Student: This acyl-CoA thioesterase from Pseudomonas has an arginine on a helix, close to several aliphatic side chains, and a nanobody is modelled against that patch.

The target is: MEFTYRGVVYPAQTDAMGHMTVQYYVAAFDQAFWHFIASLGYHPDWRNSKGEGWADVKYVINYSSELKVGDLFSVRSQVVKVGNSSLVTHHDLLNIEGQICADIEMTSVYFNLTKRESMSLPDAVRINAGSALLKQQ

The starting binder is: QVQLQESGGGLVQAGGSLRLSCAASGTVSIGDLMGWYRQAPGKEREFVATITGSGSAVYADSVKGRFTISRDNAKNTVYLQMNSLKPEDTAVYYCAVLLVDSDGLIYWGQGTQVTVSS

Predicted complex (target, then binder):
């Protein structure tokens, strides 16, 4: 697994009991996803230059333990499945002790933004995501 | 729904070369990945190289510059040209296919032994 995001819990991200709220767990996972697919060969300028991007289809999130104001956390990511037009990724949010505080499985579809329809993964993403999955075996 | 048949393994002296072949029976599309793994006695299986039908390839650091993966789409066959072989390259080499354009599953060959003597 690759580390794809790092953060700290700010006071504005917590509830009345001082715990990070669920939307900020999701925000951290979304940040990690973009860094991860960039590492797999997706270029953010392709939105404008090619009209190509990603659509989220499904999230499955488990919340295991709390994070408090000032806590440091990191996210690590891996490929779970590579389809023709889709990618399934898994991300762990870890505290400084290395404990999983939350995790997500994301299903994402590569998308032609002009035609508004799914399309095949770019070759770079296909080879890099497929290779990552094969290396995990 | 793919069967893989490796060939080309054997005994070779250090510094020598071998070429492995793996023919796939069944449907393998240009979008699917074909690749090679190896497993030395007492060690975990390790990734060697993978290639798409368009020719994009990825290599393990331990073999970069010495091994070349190639693919003949018309024959559904993947090759591994192994040059400058070292005793640490001794392993059973497995062919694998990731069927991206169908079920998304990985299919494995039976393996072929490569032995590099000093």
């Amino acid at each position: 697994m690759e580390f794809t995001y790092r953060g700290v819990v700010y006071p504005a991200q917590t509830d009345a009991m001082g715990h990070m709220t669920v939307q900020y767990y999701v925000a951290a996972f979304d940040q990690a996803f973009w860094h991860f697919i960039a590492s797999l060969g997706y270029h953010p300028d392709w939105r404008n230059s090619k009209g190509e991007g990603w659509a989220d289809v499904k999230y499955v999130i488990n919340y295991s333990s709390e994070l408090k104001v000032g806590d440091l956390f990191s996210v690590r990511s891996q490929v779970v499945k590579v389809g023709n037009s889709s990618l399934v990724t898994h991300h762990d949010l870890l505290n400084i002790e290395g404990q999983i505080c939350a995790d997500i499985e994301m299903t994402s579809v590569y998308f032609n933004l002009t035609k508004r329809e799914s399309m095949s993964l770019p070759d770079a993403v296909r080879i890099n995501a497929g290779s990552a999955l094969l290396k995990q075996q | 729904q793919v069967q893989l048949q490796e060939s080309g393994g054997g005994l070779v002296q250090a510094g020598g070369s071998l070429r492995l072949s793996c023919a796939a029976s069944g449907t393998v599309s240009i979008g699917d990945l074909m690749g090679w793994y190896r497993q030395a006695p007492g060690k975990e299986r390790e990734f060697v190289a993978t290639i798409t039908g368009s020719g994009s390839a990825v290599y393990a650091d331990s073999v970069k510059g010495r091994f070349t993966i190639s693919r003949d789409n018309a024959k559904n066959t993947v090759y591994l040209q192994m040059n400058s072989l070292k005793p640490e390259d001794t392993a059973v080499y497995y062919c694998a296919v990731l069927l991206v354009d169908s079920d998304g599953l990985i299919y494995w060959g039976q393996g072929t032994q490569v032995t590099v003597s000093s």

How do they meet?

Tutor: Numbering each chain sequentially, that arginine is target Arg126. It hydrogen-bonds to the backbone of binder Gly31 and forms a salt bridge with binder Asp101. CDR1, CDR2 and the framework cover its helix, while CDR3 also reaches target Val82 to Asn84. All structures and outcomes here are computed, not measured.

Student: Does L33N in CDR1 improve recognition of the target?

Tutor: No, predicted recognition is far worse than for the starting design, our reference until something beats it. Binder Leu33 lies against target Arg126, Ile127 and Gly130. The variant cannot be placed reliably, perhaps because a polar amide suits this largely nonpolar contact poorly.

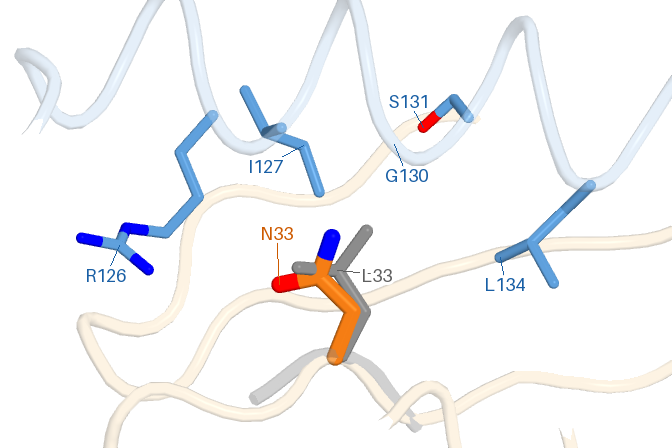
L33N overlaid on the reference pose, with the old side chain gray, the new one orange, and target Arg126, Ile127, Gly130, Ser131 and Leu134 blue. In every panel, a dashed line is a polar contact in that particular model; a bond that most other predictions lack is treated as absent in the text.

Student: Does T52M/G104R enhance binding?

Tutor: No, it reduces predicted binding. In CDR2, Met52 extends the threonine's contact with target Ile127 to Asp123 and Arg126. In CDR3, Arg104 reaches target Val80, whereas glycine only grazes the target. Binder Gly31 loses its bond to Arg126, but neither change can be blamed separately.

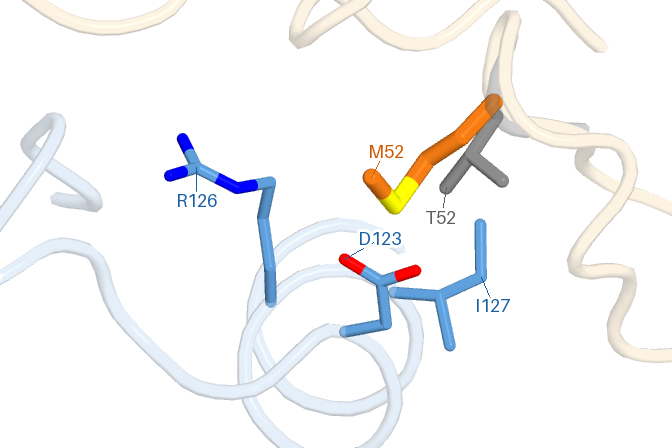
T52M beside target Asp123, Arg126 and Ile127.

Student: With I106L in CDR3, would the complex be more or less stable?

Tutor: More stable, by prediction, so this becomes the reference. Both isomers touch target Leu134 and Gln137, but binder Phe47 and Thr50 now meet Leu134 too, while binder Leu98 leaves target Gly130. Moving the side chain's branch may let this design settle around Leu134.

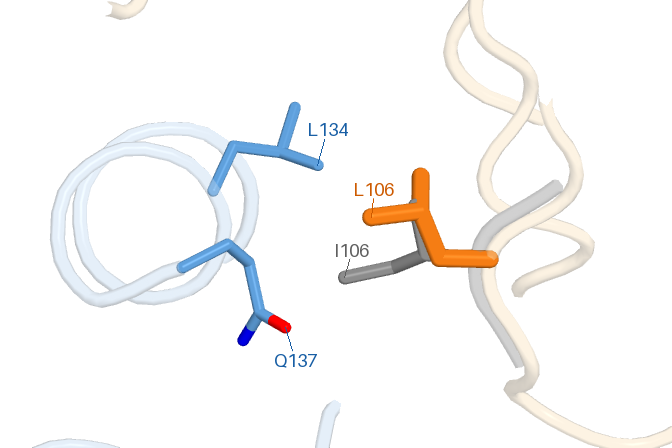
I106L beside target Leu134 and Gln137.

Student: I need a binder at least as good as the reference. Does G31N in CDR1 clear that bar?

Tutor: No, it is predicted to fall far short. Asn31 hydrogen-bonds to target Asn84 and Arg126, but binder Asp101 loses its links to both, and binder Val100 leaves target Gly83. In this background, the new side chain seems to compete with CDR3 for partners.

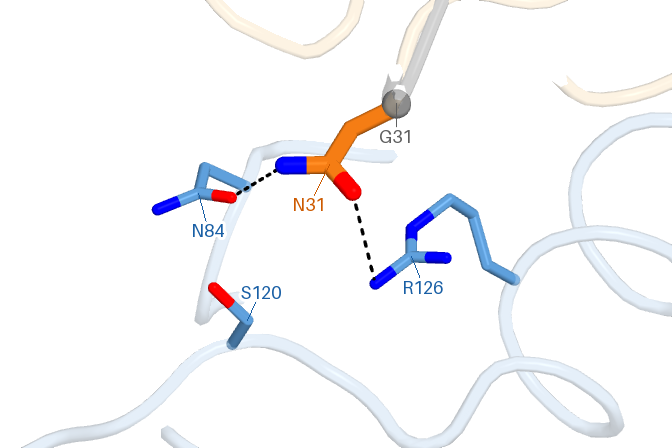
G31N among target Asn84, Ser120 and Arg126.

Student: Does G31I/L106I improve recognition?

Tutor: No, computed recognition worsens greatly, and no dependable pose emerges. Restoring Ile106 makes this simply the starting design plus G31I, which implicates Ile31. A branched, nonpolar side chain may not fit where glycine's backbone bonds to target Arg126.

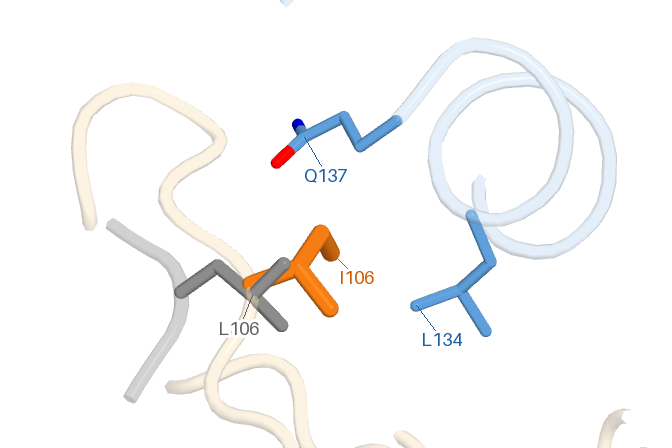
L106I beside target Leu134 and Gln137.

Student: Does T52W/L106N enhance binding?

Tutor: No, expected binding drops sharply, and the binder's placement is uncertain. Tryptophan could crowd target Ile127, where threonine rests, while asparagine removes a hydrophobic partner from target Leu134. This trial cannot separate the two.

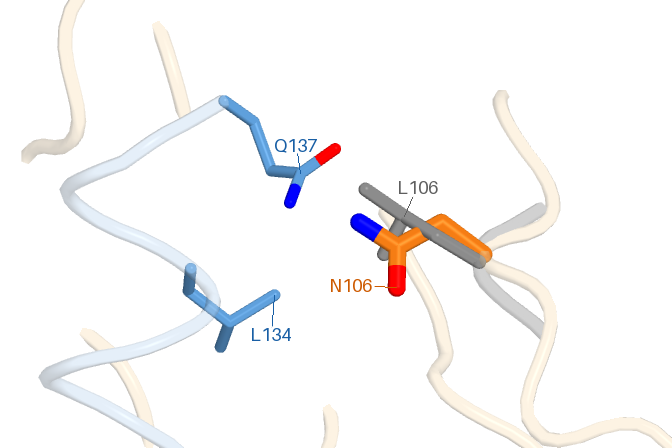
L106N overlaid on the reference pose, near target Leu134 and Gln137.

Student: Would V100A in CDR3 make the complex more or less stable?

Tutor: Less stable, as modelled. Valine touches target Val82 and Gly83 and shares a backbone hydrogen bond with Asn84; alanine keeps only Gly83. Binder Asp101 also lets go of target Asn84 and Arg126. A new salt bridge from binder Asp103 to target Lys81 apparently fails to compensate.

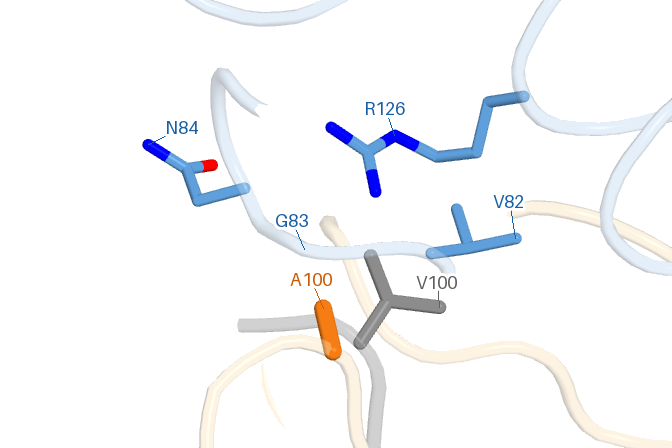
V100A near target Val82, Gly83, Asn84 and Arg126.

Student: Does L33I/S54N at least match the reference?

Tutor: No, it falls short in the predictions. Ile33 keeps target Arg126 and Ile127 but loses Gly130, while Asn54 in CDR2 bonds to target Asp123 as serine does. Isoleucine may fit the helix less well, though either change could be responsible.

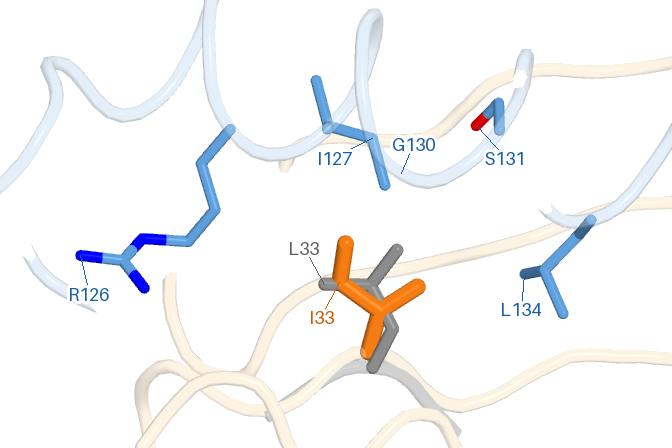
L33I facing target Arg126, Ile127, Gly130, Ser131 and Leu134.

Student: Does G31L/I51M give better recognition?

Tutor: No, predicted recognition is much worse. Leu31 trades glycine's backbone bond for packing against target Asn84 and Arg126, and binder Val100 and Asp101 lose their hydrogen bonds to Asn84. Position 51 in CDR2 hardly reaches the target either way, so I suspect Leu31, without proof.

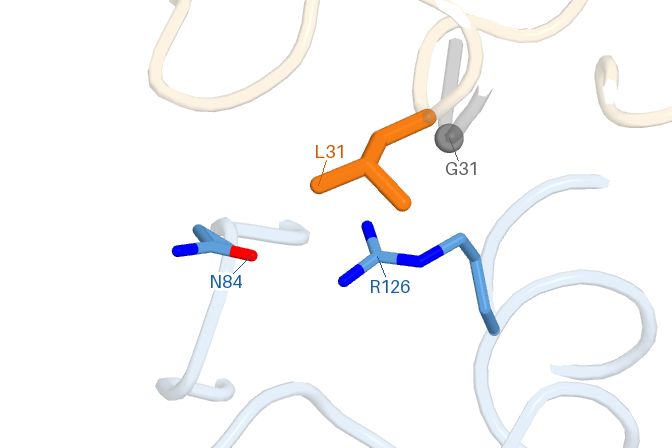
G31L beside target Asn84 and Arg126.

Student: Does G31D/S56I enhance binding?

Tutor: No, it greatly reduces modelled binding, leaving no trustworthy placement. In CDR2, Ser56 touches target Ile127 and hydrogen-bonds to Asp123, a bond isoleucine's side chain cannot make. Asp31 might also repel binder Asp101 near target Arg126. Either could explain the loss.

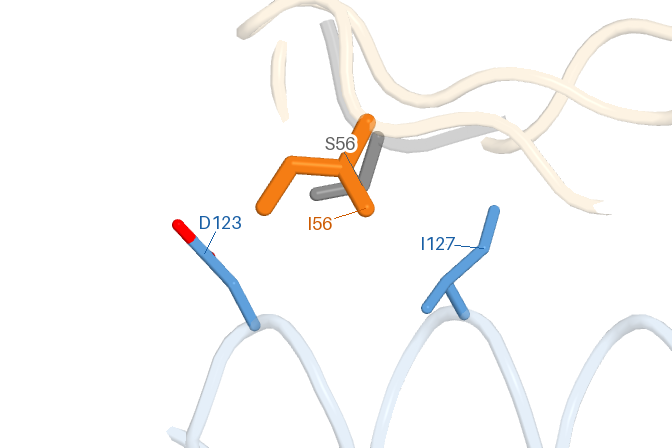
S56I near target Asp123 and Ile127.

Student: With G31N/L98Y, is the complex more or less stable?

Tutor: It is predicted to be more stable, and this variant becomes the reference. In CDR3, Leu98 touches only target Leu133. Tyrosine keeps that contact, reaches target Val82 and hydrogen-bonds to its backbone, a job suited to a ring tipped with a hydroxyl. Asn31 bonds to target Asn84 and leans on Arg126.

G31N alone does badly against the same reference, so Tyr98 makes the difference, although whether it needs Asn31 is unknown. Binder Asp101 again loses its salt bridge, but this time keeps its bond to target Asn84.

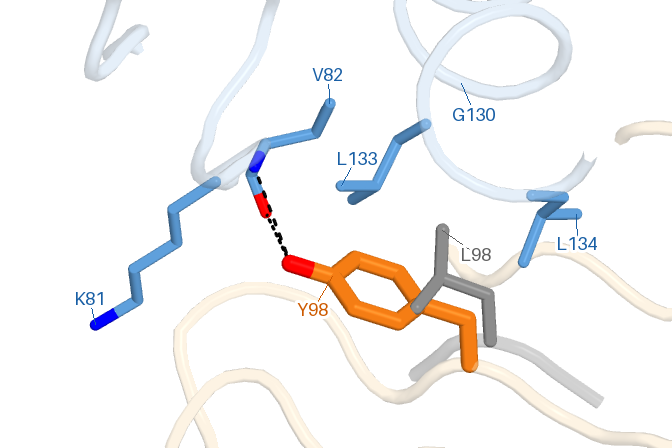
L98Y among target Lys81, Val82, Gly130, Leu133 and Leu134.

Student: Is V100A/S102D at least as good as the reference?

Tutor: Yes, it is predicted to surpass it, and both changes join the reference. Ala100 gives up target Val82 but keeps Gly83 and Asn84. Asp102 bonds through its backbone to target Lys81, whereas serine has no lasting contact. Binder Asn31 also gains bonds to target Ser120 and Arg126.

Perhaps alanine is acceptable now that binder Tyr98 covers target Val82. Since the background differs from the earlier V100A trial, Asp102 cannot take sole credit.

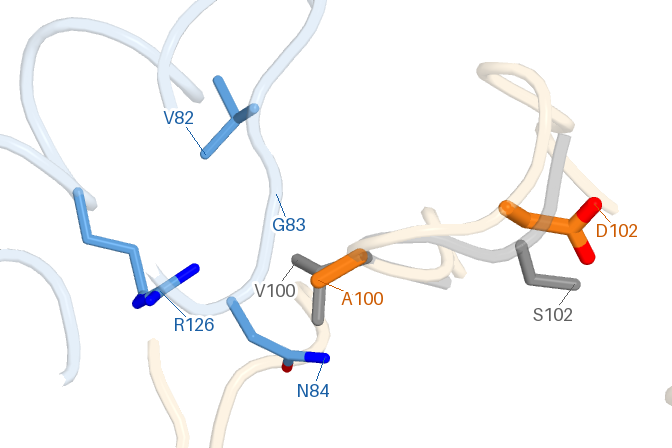
V100A/S102D near target Val82, Gly83, Asn84 and Arg126.

Student: Does L33I/T52L improve recognition?

Tutor: No, predicted recognition is far worse. In this reference, binder Leu33 touches target Gly130 and Leu134, and isoleucine keeps only Gly130. Leu52 still lies against target Asp123, Arg126 and Ile127, but lacks the hydroxyl for the hydrogen bond that Thr52 now makes to Asp123. Binder Asn31 also loses its bonds to target Asn84 and Arg126. Both changes may contribute.

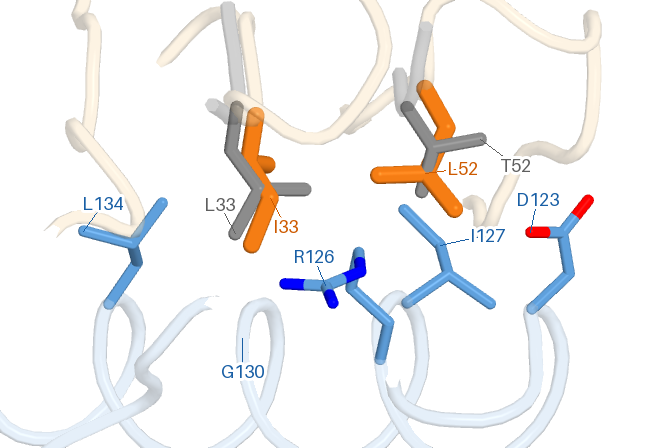
L33I/T52L along target Asp123, Arg126, Ile127, Gly130 and Leu134.

Student: Does T52R/S56K enhance binding?

Tutor: No, computed binding falls steeply, and the pose becomes unreliable. Binder Thr52 and Ser56 both bond to target Asp123 and touch Ile127. Positive charges might seem to suit an aspartate, but these long side chains probably crowd the helix, and may repel each other or target Arg126.

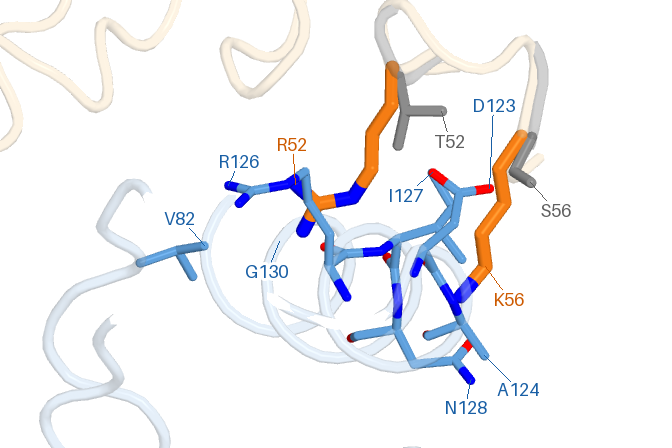
T52R/S56K overlaid on the reference pose, with target Val82, Asp123, Ala124, Arg126, Ile127, Asn128 and Gly130.

Student: Would L106I alone make the complex more or less stable?

Tutor: About equally stable, by prediction, so the reference keeps Leu106. Either side chain rests against target Leu134 and Gln137. Leucine's earlier advantage seems to depend on the rest of the binder, and these contacts do not explain why.

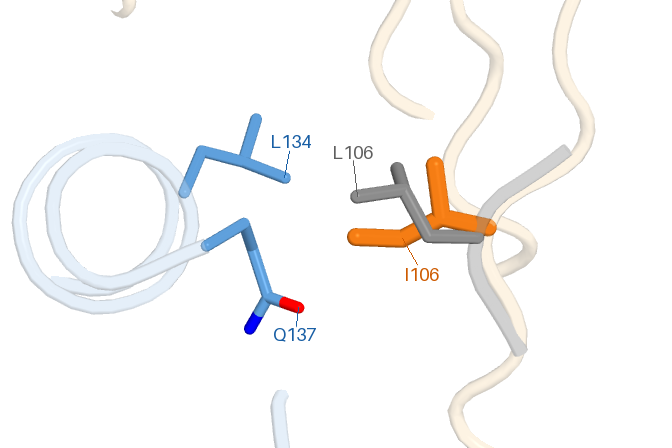
L106I beside target Leu134 and Gln137.

Student: Which design is best overall?

Tutor: The one carrying G31N/L98Y/V100A/S102D/I106L. It is predicted to be far better than the starting design, and its interface is modelled with confidence.

Its sequence is: QVQLQESGGGLVQAGGSLRLSCAASGTVSINDLMGWYRQAPGKEREFVATITGSGSAVYADSVKGRFTISRDNAKNTVYLQMNSLKPEDTAVYYCAVYLADDDGLLYWGQGTQVTVSS

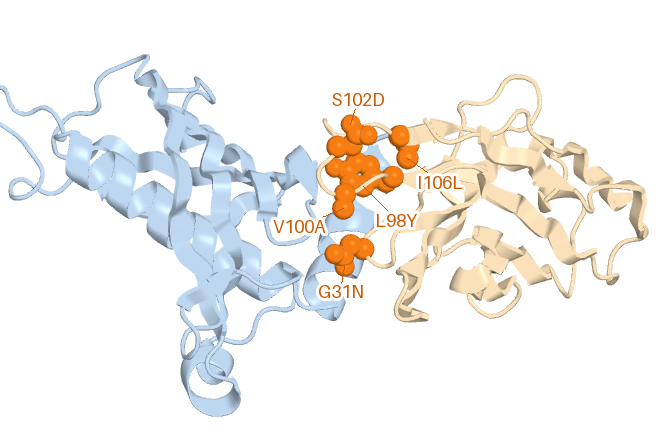
The whole final complex, with the target pale blue, the binder pale orange, and the side chains that differ from the start as orange spheres.

Student: So what does this target want from a binder?

Tutor: The predictions favor nonpolar cover around target Leu134, supplied by binder Leu33, Tyr37, Phe47, Thr50, Tyr98 and a leucine or isoleucine at 106. Tyrosine at 98 also links that helix to the backbone of target Val82. Facing target Asp123, they favor small hydroxyl side chains, binder Thr52 and Ser56.

Along target Lys81 to Asn84, they favor a combination: binder Asn31 with Tyr98, Ala100 with Asp102, and Asp101 keeping its bond to target Asn84. Neither G31N nor V100A helps when tried alone.

They disfavor asparagine at binder position 33. With less certainty, since these changes come in pairs, they also advise against isoleucine at 33, branched nonpolar side chains or aspartate at 31, larger side chains at 52 and 56, and asparagine at 106.